Biochemist: Which surface does the binder cover? The target is the flagellar secretion chaperone FliS, from an unclassified Candidatus Tectomicrobia, and the binder is a nanobody.

Target: MNARNSYAAYRDVGVKTASPVQLVVLLYEGAVKHIRKGEALLQGEDTFHEAAEHLLKAMGIITELAGVLKPHASPELARNLSGIYQYVLGLISKSLRERDPEALPEAAGIMESLGAAWREISQGAA

Starting nanobody: QVQLQESGGGLVQAGGSLRLSCAASGSVISRGIVGWYRQAPGKQREFVAISIRDKNYYAGSVKGRFTISRDNAKNTVYLQMNSLEPEDTAVYYCNVILGLSGYWGQGTQVTVSA

The two are predicted to dock like this:
């Protein structure tokens, strides 16, 4: 059985029944994946262009997170998250400017921790 | 409705220390994402520290000097601020994210004199 087919079927069912929170979890996971891929590629030789593509994708996802939450978020929640996102975007941007992965573990860590907290919410944990 | 109340601000000389407290009216500190932000005159509110589950993160400008902690039994969040600098002068706000809800306190003034 093809693992991709099983994943695709699961994702489709999840989207049809998912709350906005579950969709946000997928975005967090995508951001973490791209940050970590970019980090690894910055440590390689002649891979900066590919690293930058991943880091820019991660920045795009983080920028989009506030928009995905906006219809469902209070102004207070939006302010909380905006500050954190701006900080993480700054870490990624610094890494791109300096071609230096040093700040990326912290960026990925923050996003992974936030995603884990949102995952608990999407699973109905009180 | 969750309400947050900061305390512990004040005037301190550079190099000094303060401990800020944030008491929550509901039982939300143990389950929430808790944090501290600050706003200096004429600037946007900026991230200082955040505690997510069992991990703490800090803005680069305060790393090593500030420590966030929580006391779940007292439903209270703390910010220990050491080696204070005039650039730390701001109104400090605590916040809690619980589910899709965000809560802010009213803020406490910290003023660091040269």
């Amino acid at each position: 059985m093809n693992a991709r087919n099983s994943y695709a079927a699961y994702r489709d069912v999840g989207v049809k029944t998912a709350s906005p929170v579950q969709l946000v979890v997928l975005l967090y996971e995508g951001a973490v994946k791209h940050i970590r891929k970019g980090e690894a590629l910055l440590q390689g030789e002649d891979t900066f262009h590919e690293a930058a593509e991943h880091l820019l994708k991660a920045m795009g996802i983080i920028t989009e997170l506030a928009g995905v939450l906006k219809p469902h978020a209070s102004p207070e929640l939006a302010r909380n998250l905006s500050g954190i996102y701006q900080y993480v975007l700054g870490l990624i941007s610094k890494s791109l400017r300096e071609r230096d992965p040093e700040a990326l573990p912290e960026a990925a860590g923050i996003m992974e921790s936030l995603g884990a907290a949102w995952r608990e919410i999407s699973q109905g944990a009180a | 409705q969750v309400q947050l109340q900061e305390s512990g601000g004040g005037l301190v000389q550079a190099g000094g220390s303060l401990r800020l407290s944030c008491a929550a009216s509901g039982s939300v500190i143990s389950r929430g994402i808790v944090g501290w932000y600050r706003q200096a005159p004429g600037k946007q509110r900026e991230f200082v520290a955040i505690s997510i589950r069992d991990k703490n993160y800090y803005a680069g400008s305060v790393k090593g000097r500030f420590t966030i902690s929580r006391d779940n039994a007292k439903n209270t969040v703390y910010l220990q601020m050491n080696s204070l600098e005039p650039e730390d002068t701001a109104v400090y706000y605590c916040n809690v994210i619980l589910g899709l809800s965000g809560y802010w306190g009213q803020g406490t003034q910290v003023t660091v004199s040269a």

Structural biologist: A mostly helical face. One stretch runs from Glu76 through Asn80 to Tyr87, just after a loop carrying His72 and Ser74, and another runs from Glu106 to Ile121. The nanobody meets it with both CDR loops and framework residues, numbered here sequentially along the chain. All structures and binding outcomes are computational estimates, and none has been measured.

Biochemist: What does L100I do in the nanobody's CDR3?

Structural biologist: Predicted binding is reduced. Leu100 rests against the target's Trp118, whereas the isoleucine design cannot be placed reliably. Isoleucine is just as hydrophobic but branches closer to the backbone, so shape may be the problem. The starting sequence remains the working design.

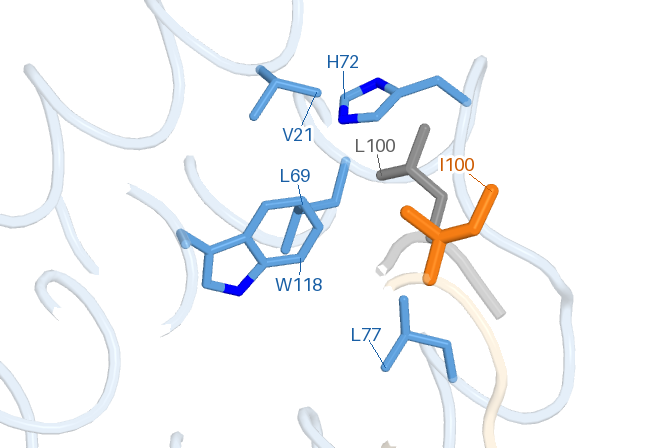
L100I, with the old side chain in gray, the new one in orange and target residues, including Leu77 and Trp118, in blue. Dashes in these pictures mark polar contacts in a single prediction; the description keeps to bonds found in a majority of the models.

Biochemist: And V96Y, in the same loop?

Structural biologist: That comes out ahead in the prediction and becomes the working design. Valine and tyrosine both only graze the target's Asn80, so direct contact doesn't explain it. Further along, the binder's Leu100 gains a backbone-to-backbone hydrogen bond with the target's Ser74 and a contact with Leu77. The tyrosine may help by changing how CDR3 sits.

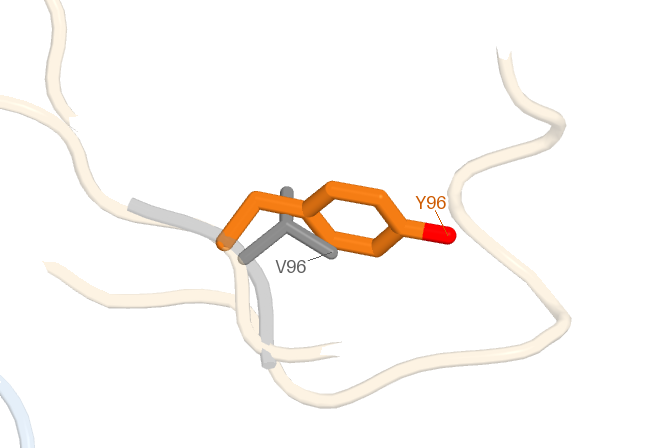
V96Y, with no target residue near enough to be drawn.

Biochemist: What about N95T, next door?

Structural biologist: Predicted affinity rises, and the mutation is carried forward. Asn95 simply lies against the target's Asn80, while threonine makes a hydrogen bond to it. The framework's Tyr37 also gains a hydrogen bond to Asn80, although Trp104 loses its own and Leu100 leaves Leu77. A short hydroxyl side chain seems to suit the polar groups gathered around that amide.

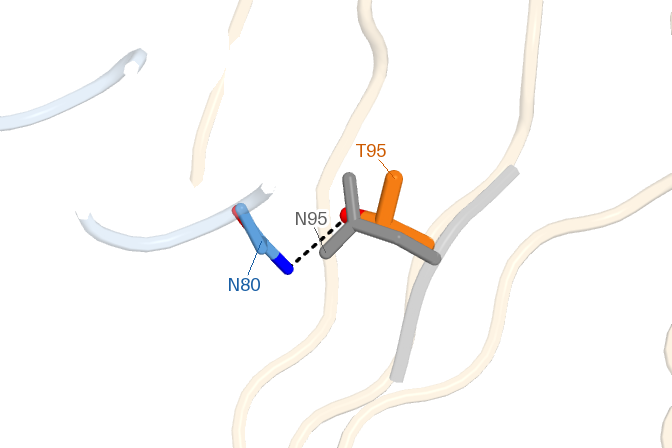
N95T beside the target's Asn80.

Biochemist: How does I52S/G99V/G102Y fare?

Structural biologist: It falls far behind in the prediction and is dropped. In the working design, CDR2's Ile52 lies against the target's Ser113 and Leu114. In CDR3, Gly99 skims Leu77, Trp118 and Ile121, and Gly102 makes a backbone hydrogen bond to Ser74. The mutant has no dependable binding arrangement. Losing a hydrophobic contact or crowding the glycine positions could each hurt, but this design cannot separate them.

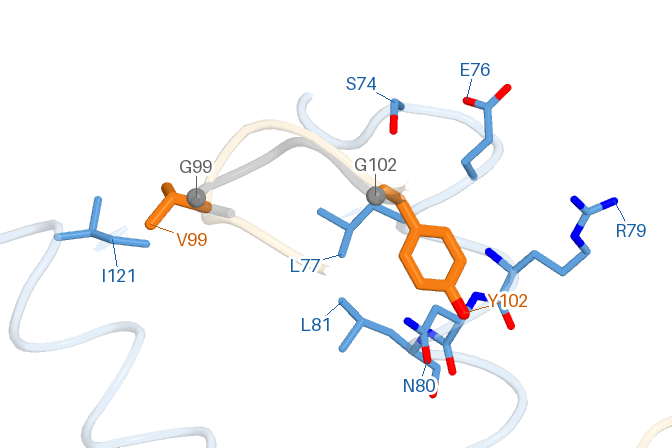
G99V and G102Y laid onto the earlier design's pose, near target residues including Ser74, Leu77 and Ile121.

Biochemist: And R53S/T95N/S101L?

Structural biologist: Predicted binding is greatly reduced, so the working design stands. Beforehand, CDR2's Arg53 forms a salt bridge with the target's Glu120, Thr95 bonds to Asn80, and CDR3's Ser101 lightly brushes Ser74 and Leu77. Afterwards, the model cannot settle on a complex. Returning to Asn95 undoes an earlier gain, but no single mutation can be blamed for the whole drop.

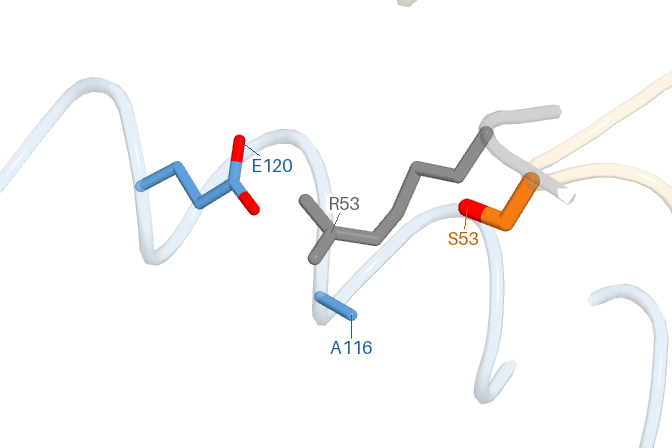
R53S near the target's Ala116 and Glu120.

Biochemist: What happens with G102S alone?

Structural biologist: It is inferior by the score and is not kept. Serine contacts the target's Glu76 and Leu77 and makes a hydrogen bond to Asn80. However, the backbone bonds to Ser74 from both Gly102 and Leu100 disappear. Even a small side chain may shift CDR3 away from that target loop, at a cost the new contacts don't repay.

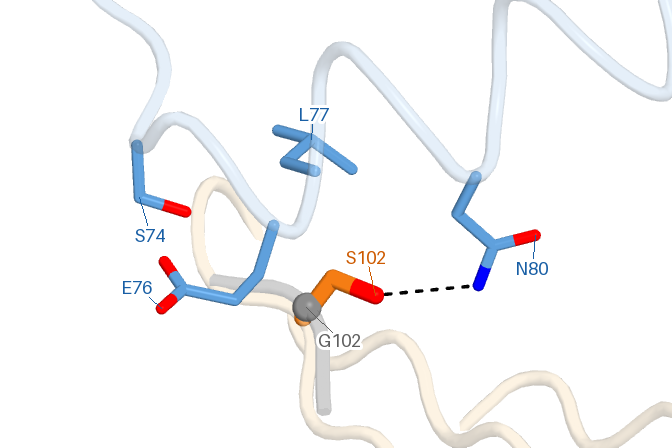
G102S among the target's Ser74, Glu76, Leu77 and Asn80.

Biochemist: What does Y57K do in CDR2?

Structural biologist: Predicted affinity falls sharply, and tyrosine stays. Tyr57 lies over the target's Gly109, Ile110 and Ser113, with hydrogen bonds to the Gly109 backbone and to Ser113. With lysine, no trustworthy placement emerges. Glycine leaves a flat spot on a helix, which a ring can plausibly cover better than a flexible, charged chain.

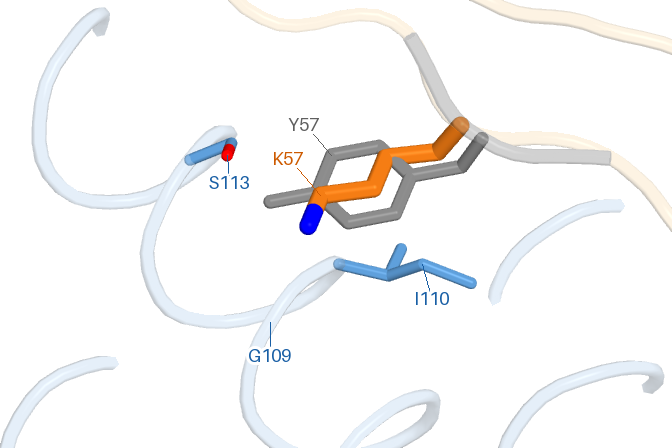
Y57K against the target's Gly109, Ile110 and Ser113.

Biochemist: How about R31K/Y58I/L100M?

Structural biologist: Predicted binding is improved, and all three enter the working design. At position 31 in CDR1, neither arginine nor lysine holds a lasting contact at this stage. At 58 in CDR2, both tyrosine and isoleucine only skim the target's Tyr87 and Glu106. Met100 keeps the Trp118 contact and reaches His72, though leucine's backbone bond to Ser74 goes. A flexible, unbranched chain between those rings is an appealing explanation, but the gain belongs to the combination.

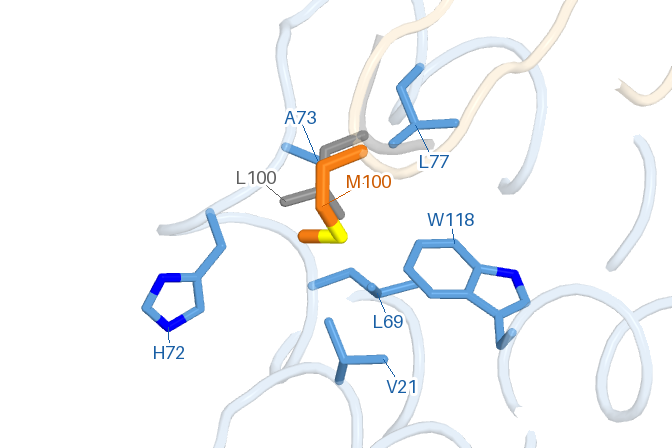
L100M among target residues including His72, Leu77 and Trp118.

Biochemist: What is the result for Y57T?

Structural biologist: It is far inferior by the score. Threonine touches the target's Ile110 but gives up tyrosine's hold on Gly109 and Ser113. The salt bridge from the framework's Lys63 to the target's Glu106 goes too. Threonine has a hydroxyl, but probably on too short a side chain to do tyrosine's job.

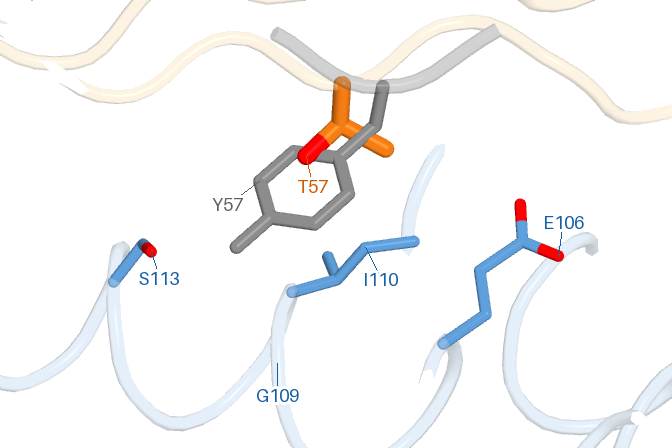
Y57T with the target's Glu106, Gly109, Ile110 and Ser113.

Biochemist: And the longer side chain of Y57M?

Structural biologist: That comes out far behind in the prediction. Methionine covers the target's Gly109 and Ile110, as tyrosine does, but the hydrogen bonds to Gly109 and Ser113 are lost, along with the binder's Lys63 bridge to Glu106. Nonpolar coverage alone appears insufficient here.

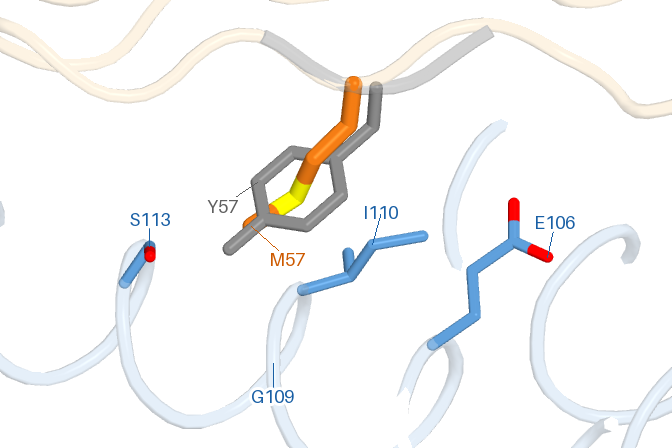
Y57M beside the target's Glu106, Gly109, Ile110 and Ser113.

Biochemist: What does I58V change?

Structural biologist: Predicted binding is essentially unchanged, and the working design keeps isoleucine. Both side chains make only glancing contact with the target's Tyr87 and Glu106, so one methyl group presumably matters little.

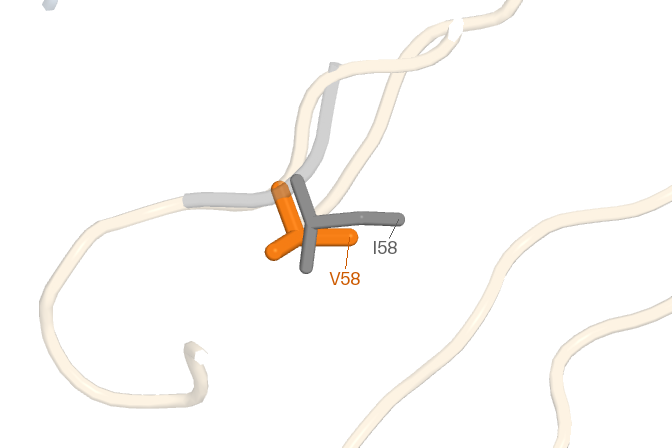
I58V, with no target residue close enough to appear.

Biochemist: How does Y57L compare with the working design?

Structural biologist: Predicted affinity falls a long way. Leucine retains only the contact with the target's Ile110, and the binder's Lys63 again loses Glu106. A new contact from Met100 to the target's Leu69 doesn't compensate. These replacements suggest that tyrosine's ring and distant hydroxyl work together, although none tests the ring without the hydroxyl.

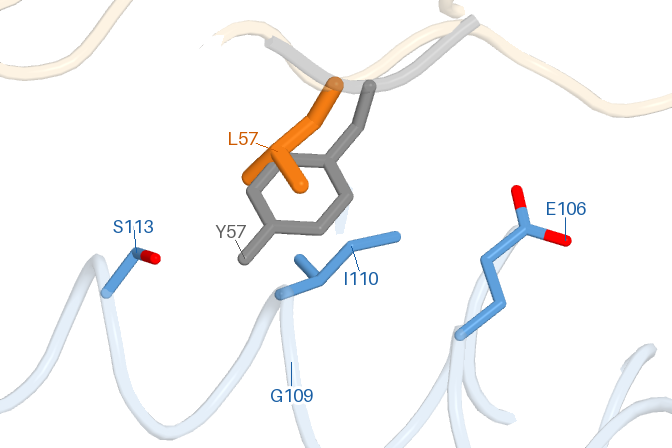
Y57L near the target's Glu106, Gly109, Ile110 and Ser113.

Biochemist: What about I52V/T95F/G99D?

Structural biologist: Predicted binding is much reduced, and none is carried forward. Val52 preserves isoleucine's contacts with the target's Ser113 and Leu114. Phe95 leans on Asn80 and Ile84 but cannot make threonine's hydrogen bond, and the binder's Tyr37 loses its side-chain bond and packing with Asn80. Asp99 grazes only Ile121, bringing a charge near the nonpolar patch that glycine skimmed.

There are gains: Tyr37 bonds to the target's Gly83 backbone, Ile33 meets Leu114, and Met100 meets Leu77. Disruption around Asn80 and the added charge are both plausible costs, but their shares are unknown.

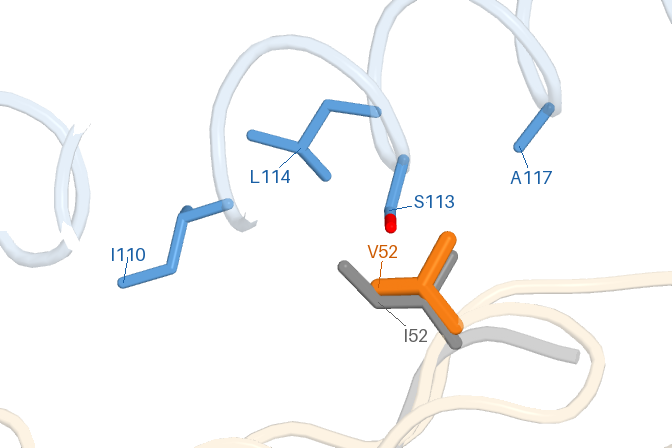
I52V beside the target's Ile110, Ser113, Leu114 and Ala117.

Biochemist: And T95Y by itself?

Structural biologist: By the score it is far inferior, so threonine stays. Like phenylalanine, tyrosine lies against the target's Asn80 and Ile84 without threonine's hydrogen bond. The binder's Tyr37 again trades its bond to Asn80 for one to the Gly83 backbone, while Trp104 regains a bond to Asn80. A ring here is enough for a large predicted loss, probably because its bulk disturbs the arrangement around Asn80.

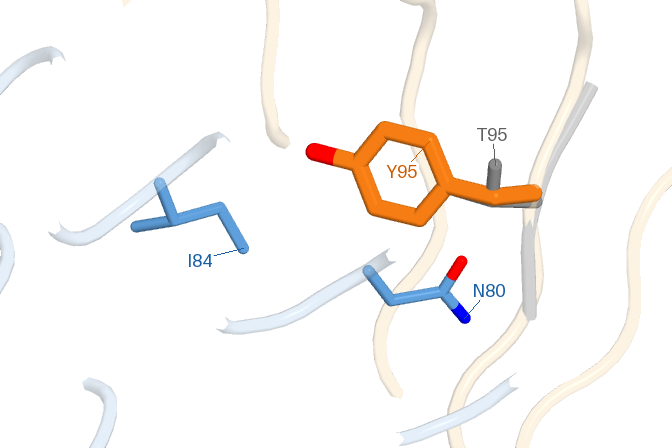
T95Y against the target's Asn80 and Ile84.

Biochemist: What happens with R53G?

Structural biologist: Predicted binding is about the same, and the working design keeps arginine. The salt bridge to the target's Glu120 vanishes, and glycine makes no persistent contact. That pair apparently contributes little, perhaps because water competes for both charges. It also makes the lost bridge a less likely cause of the drop with R53S/T95N/S101L.

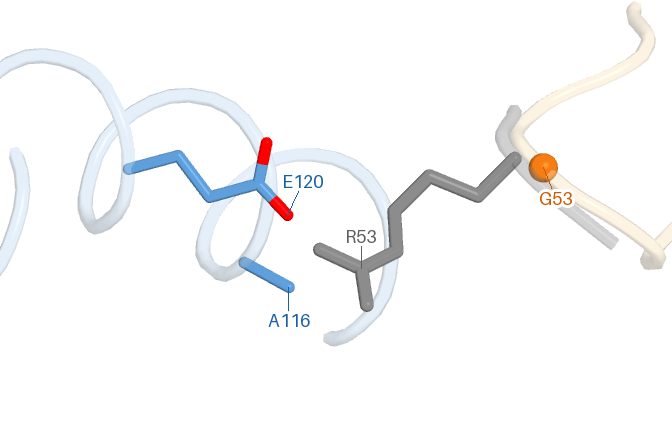
R53G near the target's Ala116 and Glu120.

Biochemist: And R53G/M100L/G102A?

Structural biologist: That design ends up far behind in the prediction. The bridge to the target's Glu120 goes again. Leu100 keeps Trp118 but exchanges His72 for Leu77, and Ala102 presses on Glu76 and Leu77, which glycine only brushed. Since R53G alone is neutral, suspicion falls on the CDR3 mutations. That fits the setback with G102S, though their effects are not separated here.

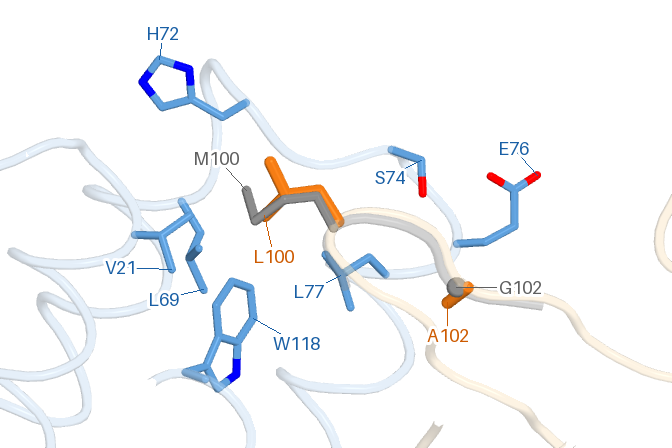
M100L and G102A among target residues including His72, Glu76, Leu77 and Trp118.

Biochemist: Which design is best overall, then?

Structural biologist: The one carrying R31K/Y58I/N95T/V96Y/L100M. It comes out far ahead of the start in the prediction, with a confidently modelled interface.

Final nanobody: QVQLQESGGGLVQAGGSLRLSCAASGSVISKGIVGWYRQAPGKQREFVAISIRDKNYIAGSVKGRFTISRDNAKNTVYLQMNSLEPEDTAVYYCTYILGMSGYWGQGTQVTVSA

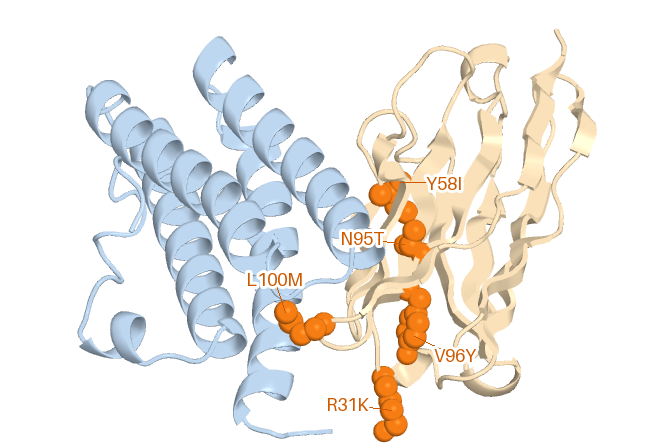
The final complex, with the target in pale blue, the binder in pale orange and side chains that differ from the start as orange spheres.

Biochemist: What does this target want from a binder?

Structural biologist: The predictions favor tyrosine at binder position 57, covering the target's Gly109 and Ile110 and bonding to Gly109 and Ser113. They favor a small hydrogen-bonding residue, threonine, at 95, working with Tyr37 at the target's Asn80. Tyrosine at 96 seems to help indirectly. Glycine is preferred at 102, and a hydrophobic chain against the target's Trp118 at 100, with methionine in the best combination.

Around these, the binder's Phe47 and Ile50 cover the target's Ile84, Ile52 meets Leu114, Ile97 meets Leu77, Trp104 lies along Glu76, Arg79 and Asn80, and Lys63 pairs with Glu106. None of those is tested individually. Position 58 accepts valine, and Arg53 appears dispensable.

The predictions argue against lysine, threonine or aliphatic replacements for Tyr57, rings at 95, isoleucine at 100 and added bulk at 102. Both designs that replace Gly99 also fall behind, though always with other mutations present.